Side-chain choices for a nanobody against an Rhs protein

A leucine, oily among so many aspartates, arginines and tyrosines, stood out on the strands of this binding site. The target was the type IV secretion protein Rhs from Pseudomonadota, possibly a single domain of it, and the binder was a 126-residue nanobody. All structures and outcomes were computed predictions, with no confirmation by experiment.

Target sequence: MPRALFLLCLLLAGLPVQAEQRHYDDSGRYLGRTDDDGRAYDSSGRYTGRTDADGRQYDASGRYTGRTDDDGRRYDDSGRYVGRQDQDGRHYDDSGRYQGRTDPDGRHYDASGRYDGRSDD

Starting binder sequence: QVQLVESGGGLVQPGGSLRLSCAASGFFSSNSWFNWVRQPPGKGLEWVSGINGDGGFKTYADSVEGRFTIIRDNDKKMVYLQMTSLKTEDTAVYYCAKDYFPSFGFGPASFSAVSEGQGTQVTVSS

The two are predicted to dock like this:
């Protein structure tokens, strides 16, 4: 798997082996899950969409919503650049402004360094 | 944690307009994307629109582009969806969702946590 898909492996199946991930907010409230086939479900179990092996995303109705390339850059459904994630788990918006980071243990922090939740496998 | 409550739905005729509101309580990050998603009768959730933290980048599903406008007011902790030229296929329960991170889930943003509220019903019918 490319390095971009490694960053996605916190959320998707691939190499290294991906497992189902469960997502929680900063207070430990369950938000939903992403399974090993890239399908996402909300806290009530409603199917919300999927990401395929090529990084393309679709909503629950099968409509294309965007993609993430191998370098961690994200594009919307019209191909407009919306941001990226680097190798150290840092997130940047379309203008290069720092948005936060995800550490290797799956903890998420916002741009101010405030804990914003976690994803567990 | 943030809690999200939708309002502003109703019954309108085709060609009509509505403005939906999403009120946030608790911690409201000005750096997080927010989205509108909808669930038409008998169908799954579909992404409608997203807006980045300062409101400088807005994106829309093709089916609503040109008709819907997403707006955020970080001082009031509000996100809005201004809908015009409504069509019968816009009939749905509408939910707002906070992006967890800018990469995965709905739309162009990270995993989105759909509000656990009841959403707000929009019905477009002659």
């Amino acid at each position: 798997m490319p390095r971009a898909l490694f960053l996605l492996c916190l959320l998707l199946a691939g190499l290294p082996v991906q497992a189902e991930q469960r997502h929680y907010d900063d207070s430990g409230r369950y938000l939903g899950r992403t399974d090993d086939d890239g399908r996402a479900y909300d806290s009530s179990g409603r199917y919300t969409g999927r990401t395929d092996a090529d990084g393309r995303q679709y909503d629950a109705s099968g409509r294309y919503t965007g993609r993430t390339d191998d370098d961690g850059r994200r594009y919307d459904d019209s191909g407009r650049y919306v941001g990226r994630q680097d190798q150290d788990g840092r997130h940047y918006d379309d203008s290069g402004r720092y948005q936060g980071r995800t550490d290797p243990d799956g903890r998420h922090y916002d741009a101010s360094g405030r804990y914003d939740g976690r994803s567990d496998d | 944690q943030v809690q999200l409550v939708e309002s502003g739905g109703g019954l309108v005729q085709p060609g009509g307009s509505l403005r939906l509101s999403c009120a946030a309580s608790g911690f409201f990050s000005s750096n997080s994307w927010f989205n509108w998603v909808r669930q038409p009768p008998g169908k799954g959730l579909e992404w409608v629109s997203g807006i980045n933290g300062d409101g400088g980048f807005k994106t829309y599903a093709d089916s609503v582009e040109g008709r819907f406008t997403i707006i955020r007011d970080n001082d009031k902790k509000m996100v809005y969806l201004q809908m015009t030229s409504l069509k019968t296929e816009d009939t749905a329960v509408y939910y707002c969702a906070k992006d967890y991170f800018p990469s995965f889930g709905f739309g162009p943003a990270s995993f989105s946590a759909v509000s656990e509220g009841q959403g707000t019903q929009v019905t477009v019918s002659s």

Residues were numbered sequentially along each chain, without an antibody scheme. Each variant was compared with its parent, the best design up to that point.

The first variant combined Y100->G and F106->Y. Binder Y100 had hydrogen-bonded to the backbone of target Y24 and R118 and rested against L31, H108 and G117, while binder F106 had grazed target R74. Against the target, this form was predicted to perform far worse than the parent. No reliable binding arrangement emerged. Removing a well-embedded ring was the likelier cause, although neither mutation was tested alone.

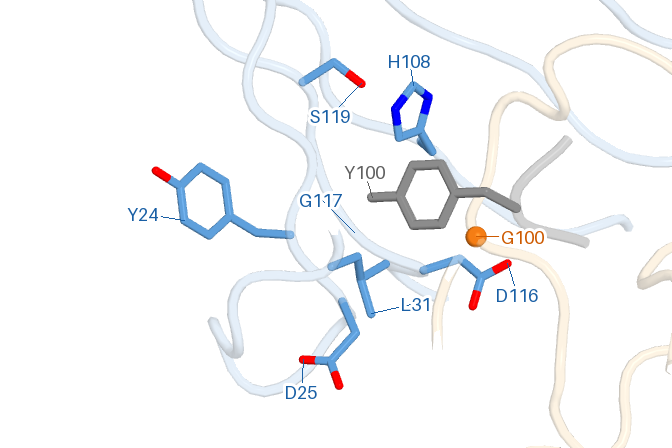
Y100->G, with the old side chain in gray, the new residue in orange, and target residues including Y24, L31 and H108 in blue. Here and below, any dashes link polar atoms that lie close in one sampled model; the text goes by what most predictions agree on, which may be fewer bonds.

Next came N52->A with G107->N. Binder N52 had lightly touched target D94 and R97, and binder G107 had just reached target Q57. Predicted affinity fell sharply relative to the parent. The binder again could not be placed with confidence. Such faint contacts did not explain the loss, though glycine may have allowed a loop shape or close approach that asparagine could not.

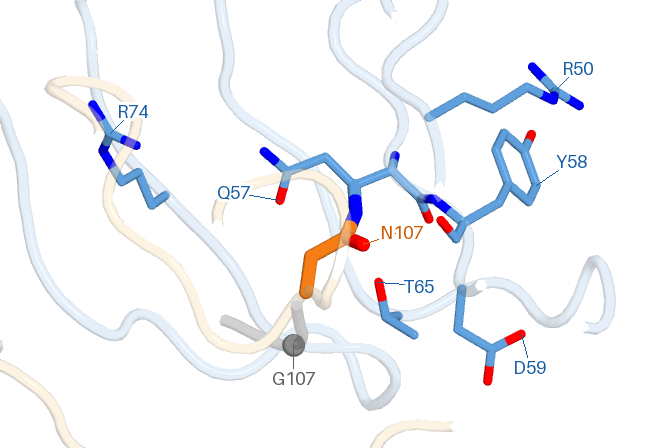
G107->N near target Q57, D59, T65 and R74.

F27->W and Y100->W enlarged two binder rings, one lying against target R114 and the other bonded to the backbone of target Y24 and R118. The pair left the nanobody a weaker predicted binder. W27 still met R114, and W100 retained target L31 and H108 but lost the hydrogen bonds. The binder shifted, its Q39 bonding to target R46 and its F104 meeting target V82. Tryptophan, bulkier and lacking a hydroxyl, probably could not reproduce the tyrosine's fit.

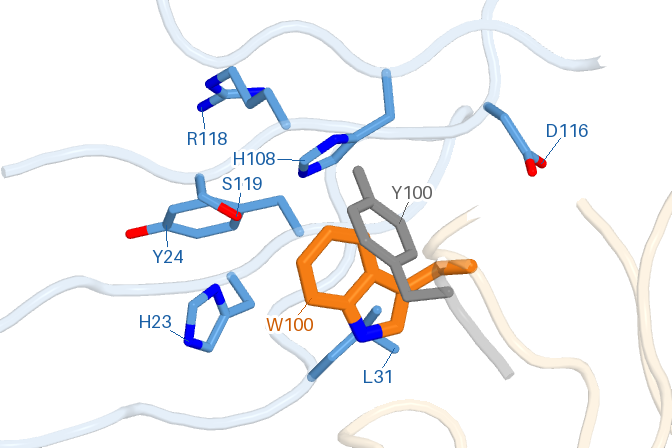
Y100->W among target Y24, L31, H108 and R118.

K98->R was paired with P108->D. Binder K98 had formed a salt bridge with target D116, and binder P108 had brushed target T65. The computed verdict was that the pair destabilized binding. Yet R98 kept the bridge, and D108 gained a hydrogen bond to target Q57 and a salt bridge to R74. These contacts did not account for the result. Losing proline's rigidity or stripping water from a carboxylate may have outweighed them.

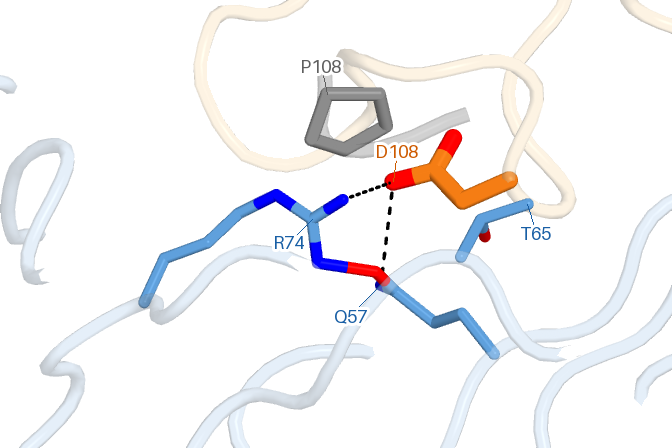
P108->D near target Q57, T65 and R74, with the parent overlaid on the new pose.

F27->Q and F104->L replaced two binder phenylalanines that had leaned on target R114 and L11, respectively. According to the structural model, the mutations increased binding, and this variant became the parent. Q27 still lay against R114, L104 had no persistent partner, and binder T59 gained packing against target D76. A polar amide may have suited the arginine's surroundings, but neither mutation could be credited separately.

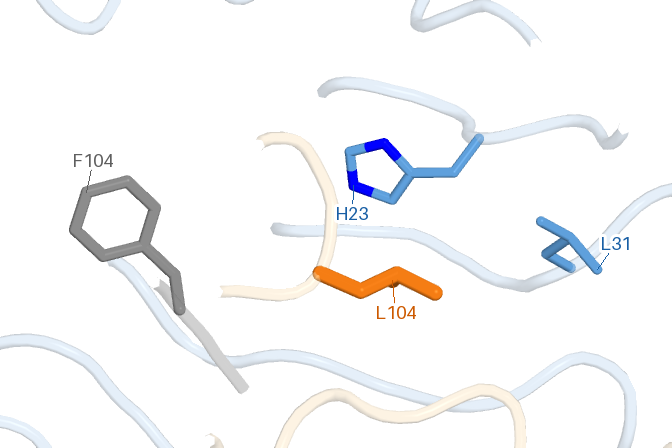
F104->L with target H23 and L31, the parent overlaid on the new pose.

S103->H and G105->F added bulk to the binder's long loop, where S103 had lacked a stable contact and G105 had skimmed target Q57. This form performed worse than the parent in the prediction. H103 made glancing contact with target H91 and H108, and F105 settled against target R74, but binder W33 lost its packing on target V82. The larger side chains may have gained local contact at the expense of the fit elsewhere.

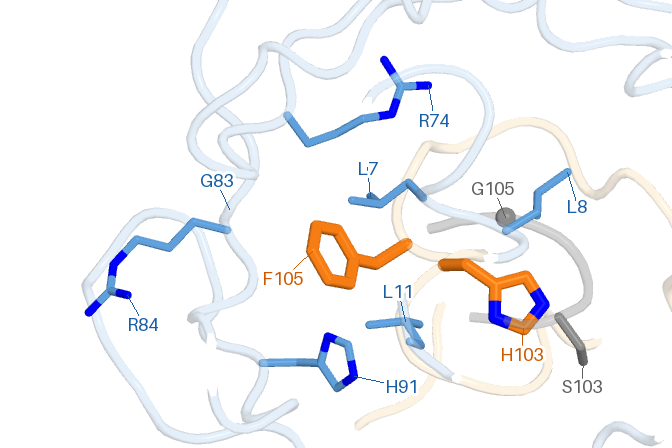
S103->H and G105->F near target R74, R84 and H91, with the parent overlaid on the new pose.

F57->Y came with S110->P. Binder F57 had nestled against target R80, Y81, V82 and D94, while binder S110 had grazed target T48. Modelled affinity decreased relative to the parent. Y57 hydrogen-bonded to target D76 but left Y81 and D94, and P110 still only grazed T48. Binder K58 lost its backbone bond to target R80, and binder T59 its packing on D76. The new hydroxyl plausibly disturbed this patch, though the proline could also have contributed.

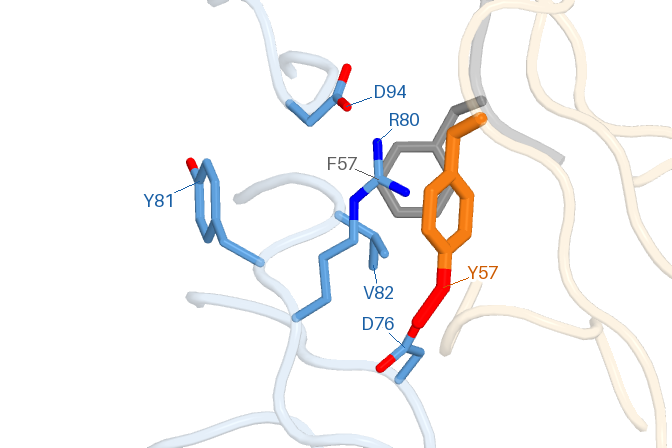
F57->Y beside target D76, R80, Y81, V82 and D94.

S115->H changed a binder serine that had lightly touched target R46. The mutation left the nanobody a weaker binder in the model. The histidine only just reached target S43, and binder A113 came away from target L31. The ring may have been too large to let this stretch lie close to the target's leucine.

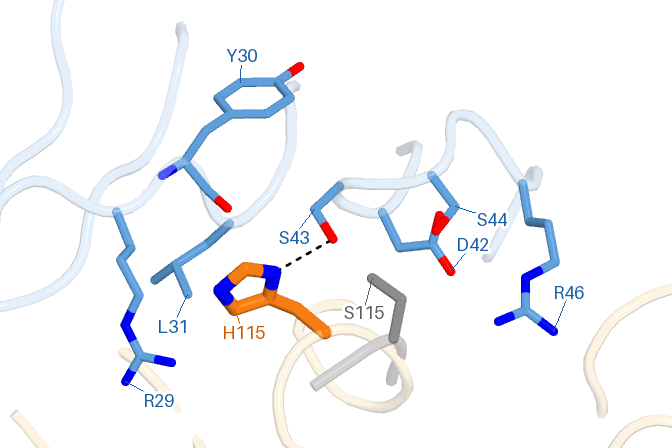
S115->H near target L31, S43 and R46.

K58->H altered a binder residue whose backbone had hydrogen-bonded to target R80. The change was predicted to be destabilizing for binding. H58 kept only a faint contact with R80, without the bond. Because that bond had belonged to the main chain, the side chain probably acted indirectly, by changing how the backbone sat.

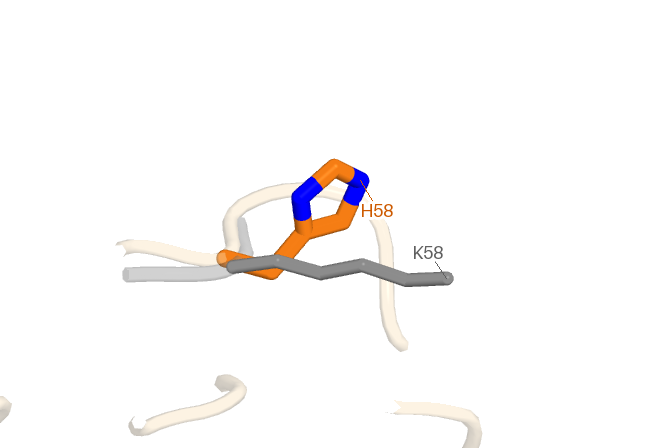
K58->H, with no target residue near enough to be drawn.

F101->R was combined with L104->G. Binder F101 had rested on target H91, while binder L104 had no regular partner. According to the structural model, these mutations decreased binding. G104 made a backbone hydrogen bond to target R74, but R101 brought its positive charge close to that same arginine. Repulsion in place of aromatic packing was a likely cost.

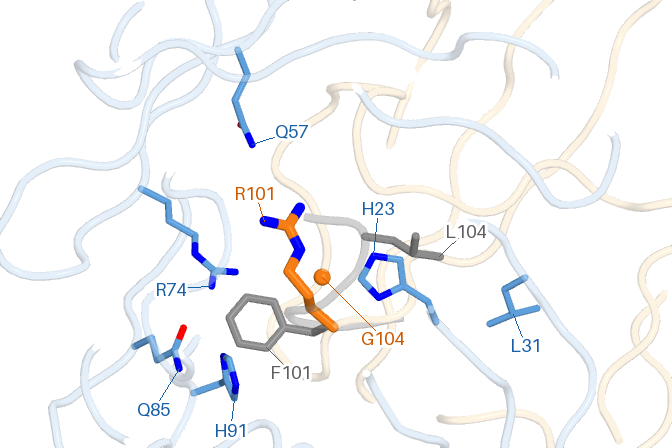
F101->R and L104->G near target H23, R74 and H91.

L104->F and A109->F put rings at two binder positions that had made no lasting contact with the target. This form was predicted to perform about on a par with the parent, which was retained. F104 lay against target R74, G83 and R84, and F109 brushed target T48. The added contact brought no clear benefit, for reasons the structure did not reveal.

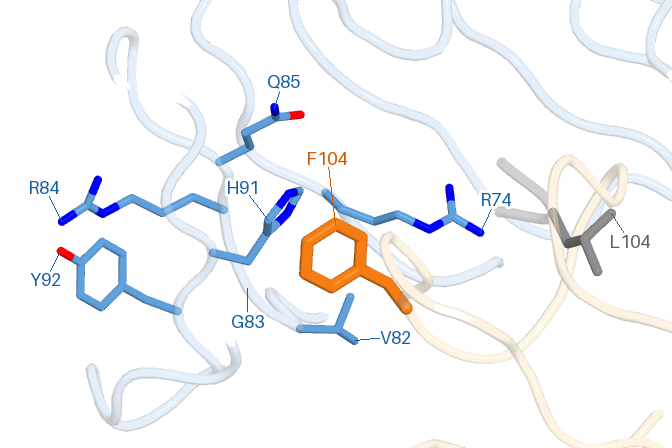
L104->F near target R74, G83 and R84, with the parent overlaid on the new pose.

Another variant joined F101->R to S110->T, replacing the binder ring on target H91 and the binder serine at the edge of target T48. Computed affinity dropped far below that of the parent. No dependable complex was obtained, so new contacts could not be read. Both variants carrying R101 had lost ground, suggesting that arginine was unsuitable there, although the branched threonine may have added to this larger loss.

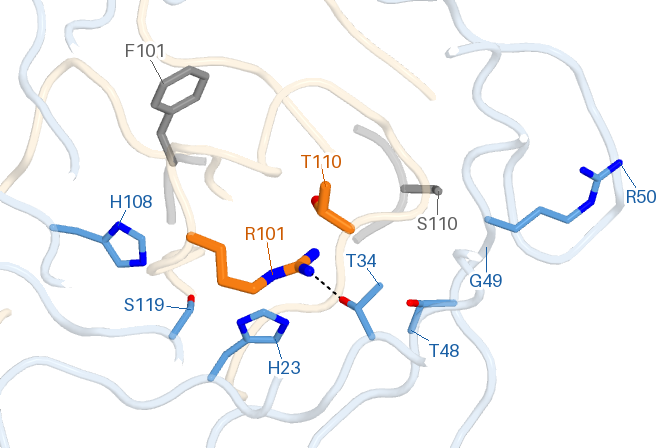
F101->R and S110->T with target H23, T48 and H108.

N31->K lengthened and charged a binder residue that had sat against target A111. It left the nanobody with weaker predicted binding. K31 still met A111, but binder W33, T59 and A113 lost their packing on target V82, D76 and L31, respectively. Accommodating the lysine seemed to have loosened distant parts of the interface.

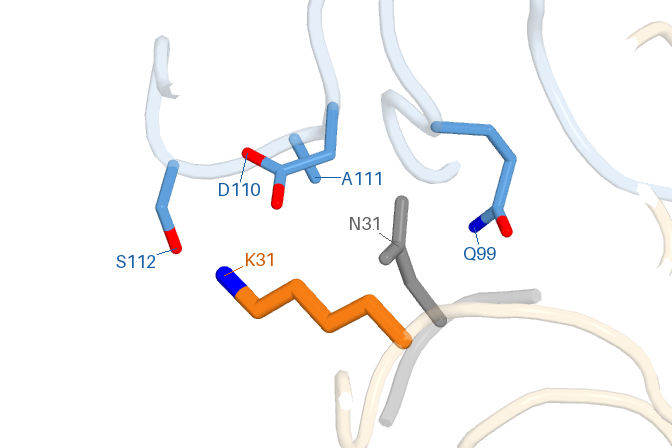
N31->K beside target Q99, D110, A111 and S112.

P102->S replaced a binder proline that had pressed against target H91. The computed verdict was stabilizing for binding, and the variant became the parent. S102 touched target H91 and Q99 only lightly, so direct contacts did not explain the gain. Removing proline's backbone constraint may have let the long loop settle more comfortably.

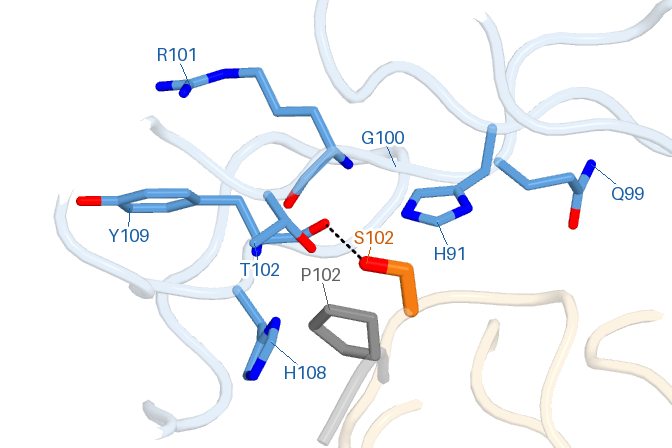
P102->S near target H91, Q99 and H108, with the parent overlaid on the new pose.

L104->F was then paired with A109->G, at binder positions still lacking steady partners. According to the structural model, the pair increased binding, and both mutations were carried forward. F104 rested on target V82, and the backbones of binder G109 and P108 hydrogen-bonded to target R74. Meanwhile binder Q27 left target R114, binder Y95 lost its hydrogen bond to target R46, and binder K98 lost its salt bridge to target D116. Glycine probably let the backbone approach R74 in a way that alanine and phenylalanine had not. However, the earlier F104 and F109 variant had lacked S102, so the comparison did not isolate the glycine.

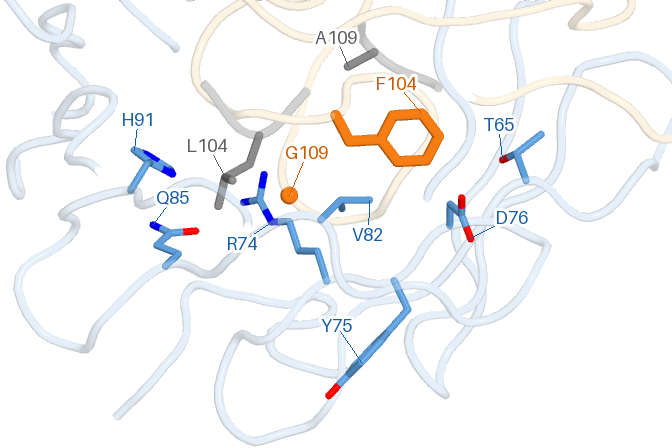
L104->F and A109->G near target R74, V82 and H91.

F57->Y and Y100->F added a hydroxyl to one binder ring and removed it from another. In the parent, F57 had contacted target R80, Y81, V82 and D94, and Y100 had lain against target D25 and L31. This form was predicted to perform far worse than the parent. Y57 again bonded to target D76 while giving up Y81 and D94, F100 kept only L31, and binder F101 left target G117. Binder Y95 and K98 regained their bonds to target R46 and D116, which did not compensate. Both mutations plausibly contributed, since earlier variants altered at either position had also lost ground.

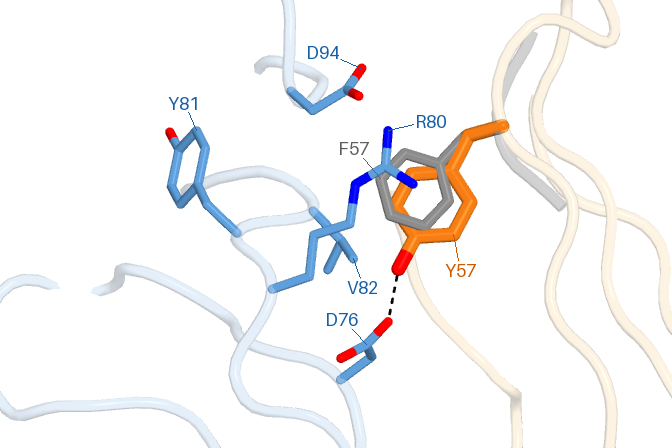
F57->Y among target D76, R80, Y81, V82 and D94.

The best design overall carried F27->Q, P102->S and A109->G, with position 104 back at its original phenylalanine. It was predicted to bind far better than the starting design, and its interface was modelled with confidence.

Final binder sequence: QVQLVESGGGLVQPGGSLRLSCAASGQFSSNSWFNWVRQPPGKGLEWVSGINGDGGFKTYADSVEGRFTIIRDNDKKMVYLQMTSLKTEDTAVYYCAKDYFSSFGFGPGSFSAVSEGQGTQVTVSS

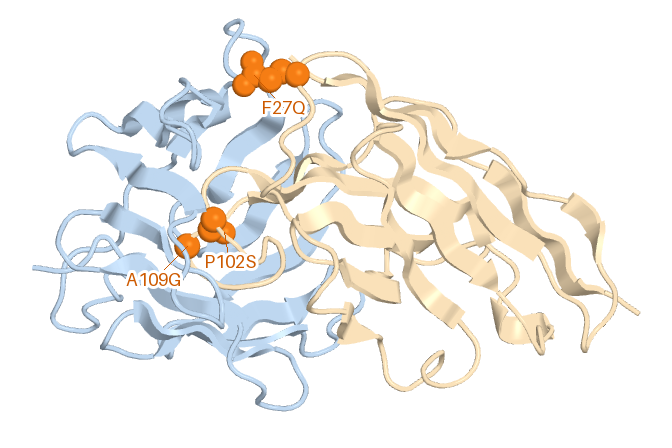
The whole final complex, with the target in pale blue, the binder in pale orange and side chains that differ from the start as orange spheres.

Taken together, the predictions favored a binder that laid aromatic side chains across the target's strands. These were Y100 against target D25 and L31, F101 against target H23, H108 and G117, and F57 on the patch around target V82, although every replacement at these positions had come with a second mutation. Binder F111 on target L31, W47 on target T65, and the salt bridges from binder D54 and E116 to target R97 and R29 also supported the final interface but were never varied.

Between the rings, the predictions favored small residues: serine at binder 102 and, alongside F104, glycine at 109, where the backbone met target R74. Glutamine at binder 27 was compatible with the gains. The predictions argued against lysine at binder 31 and histidine at 58 or 115. On the less direct evidence of paired mutations, they also disfavored replacing Y100, adding a hydroxyl at 57, placing a positive charge at 101, enlarging glycines 105 and 107, or exchanging P108 for aspartate. A new hydrogen bond or salt bridge was not enough to raise predicted affinity, which appeared to depend more on preserving the surrounding fit.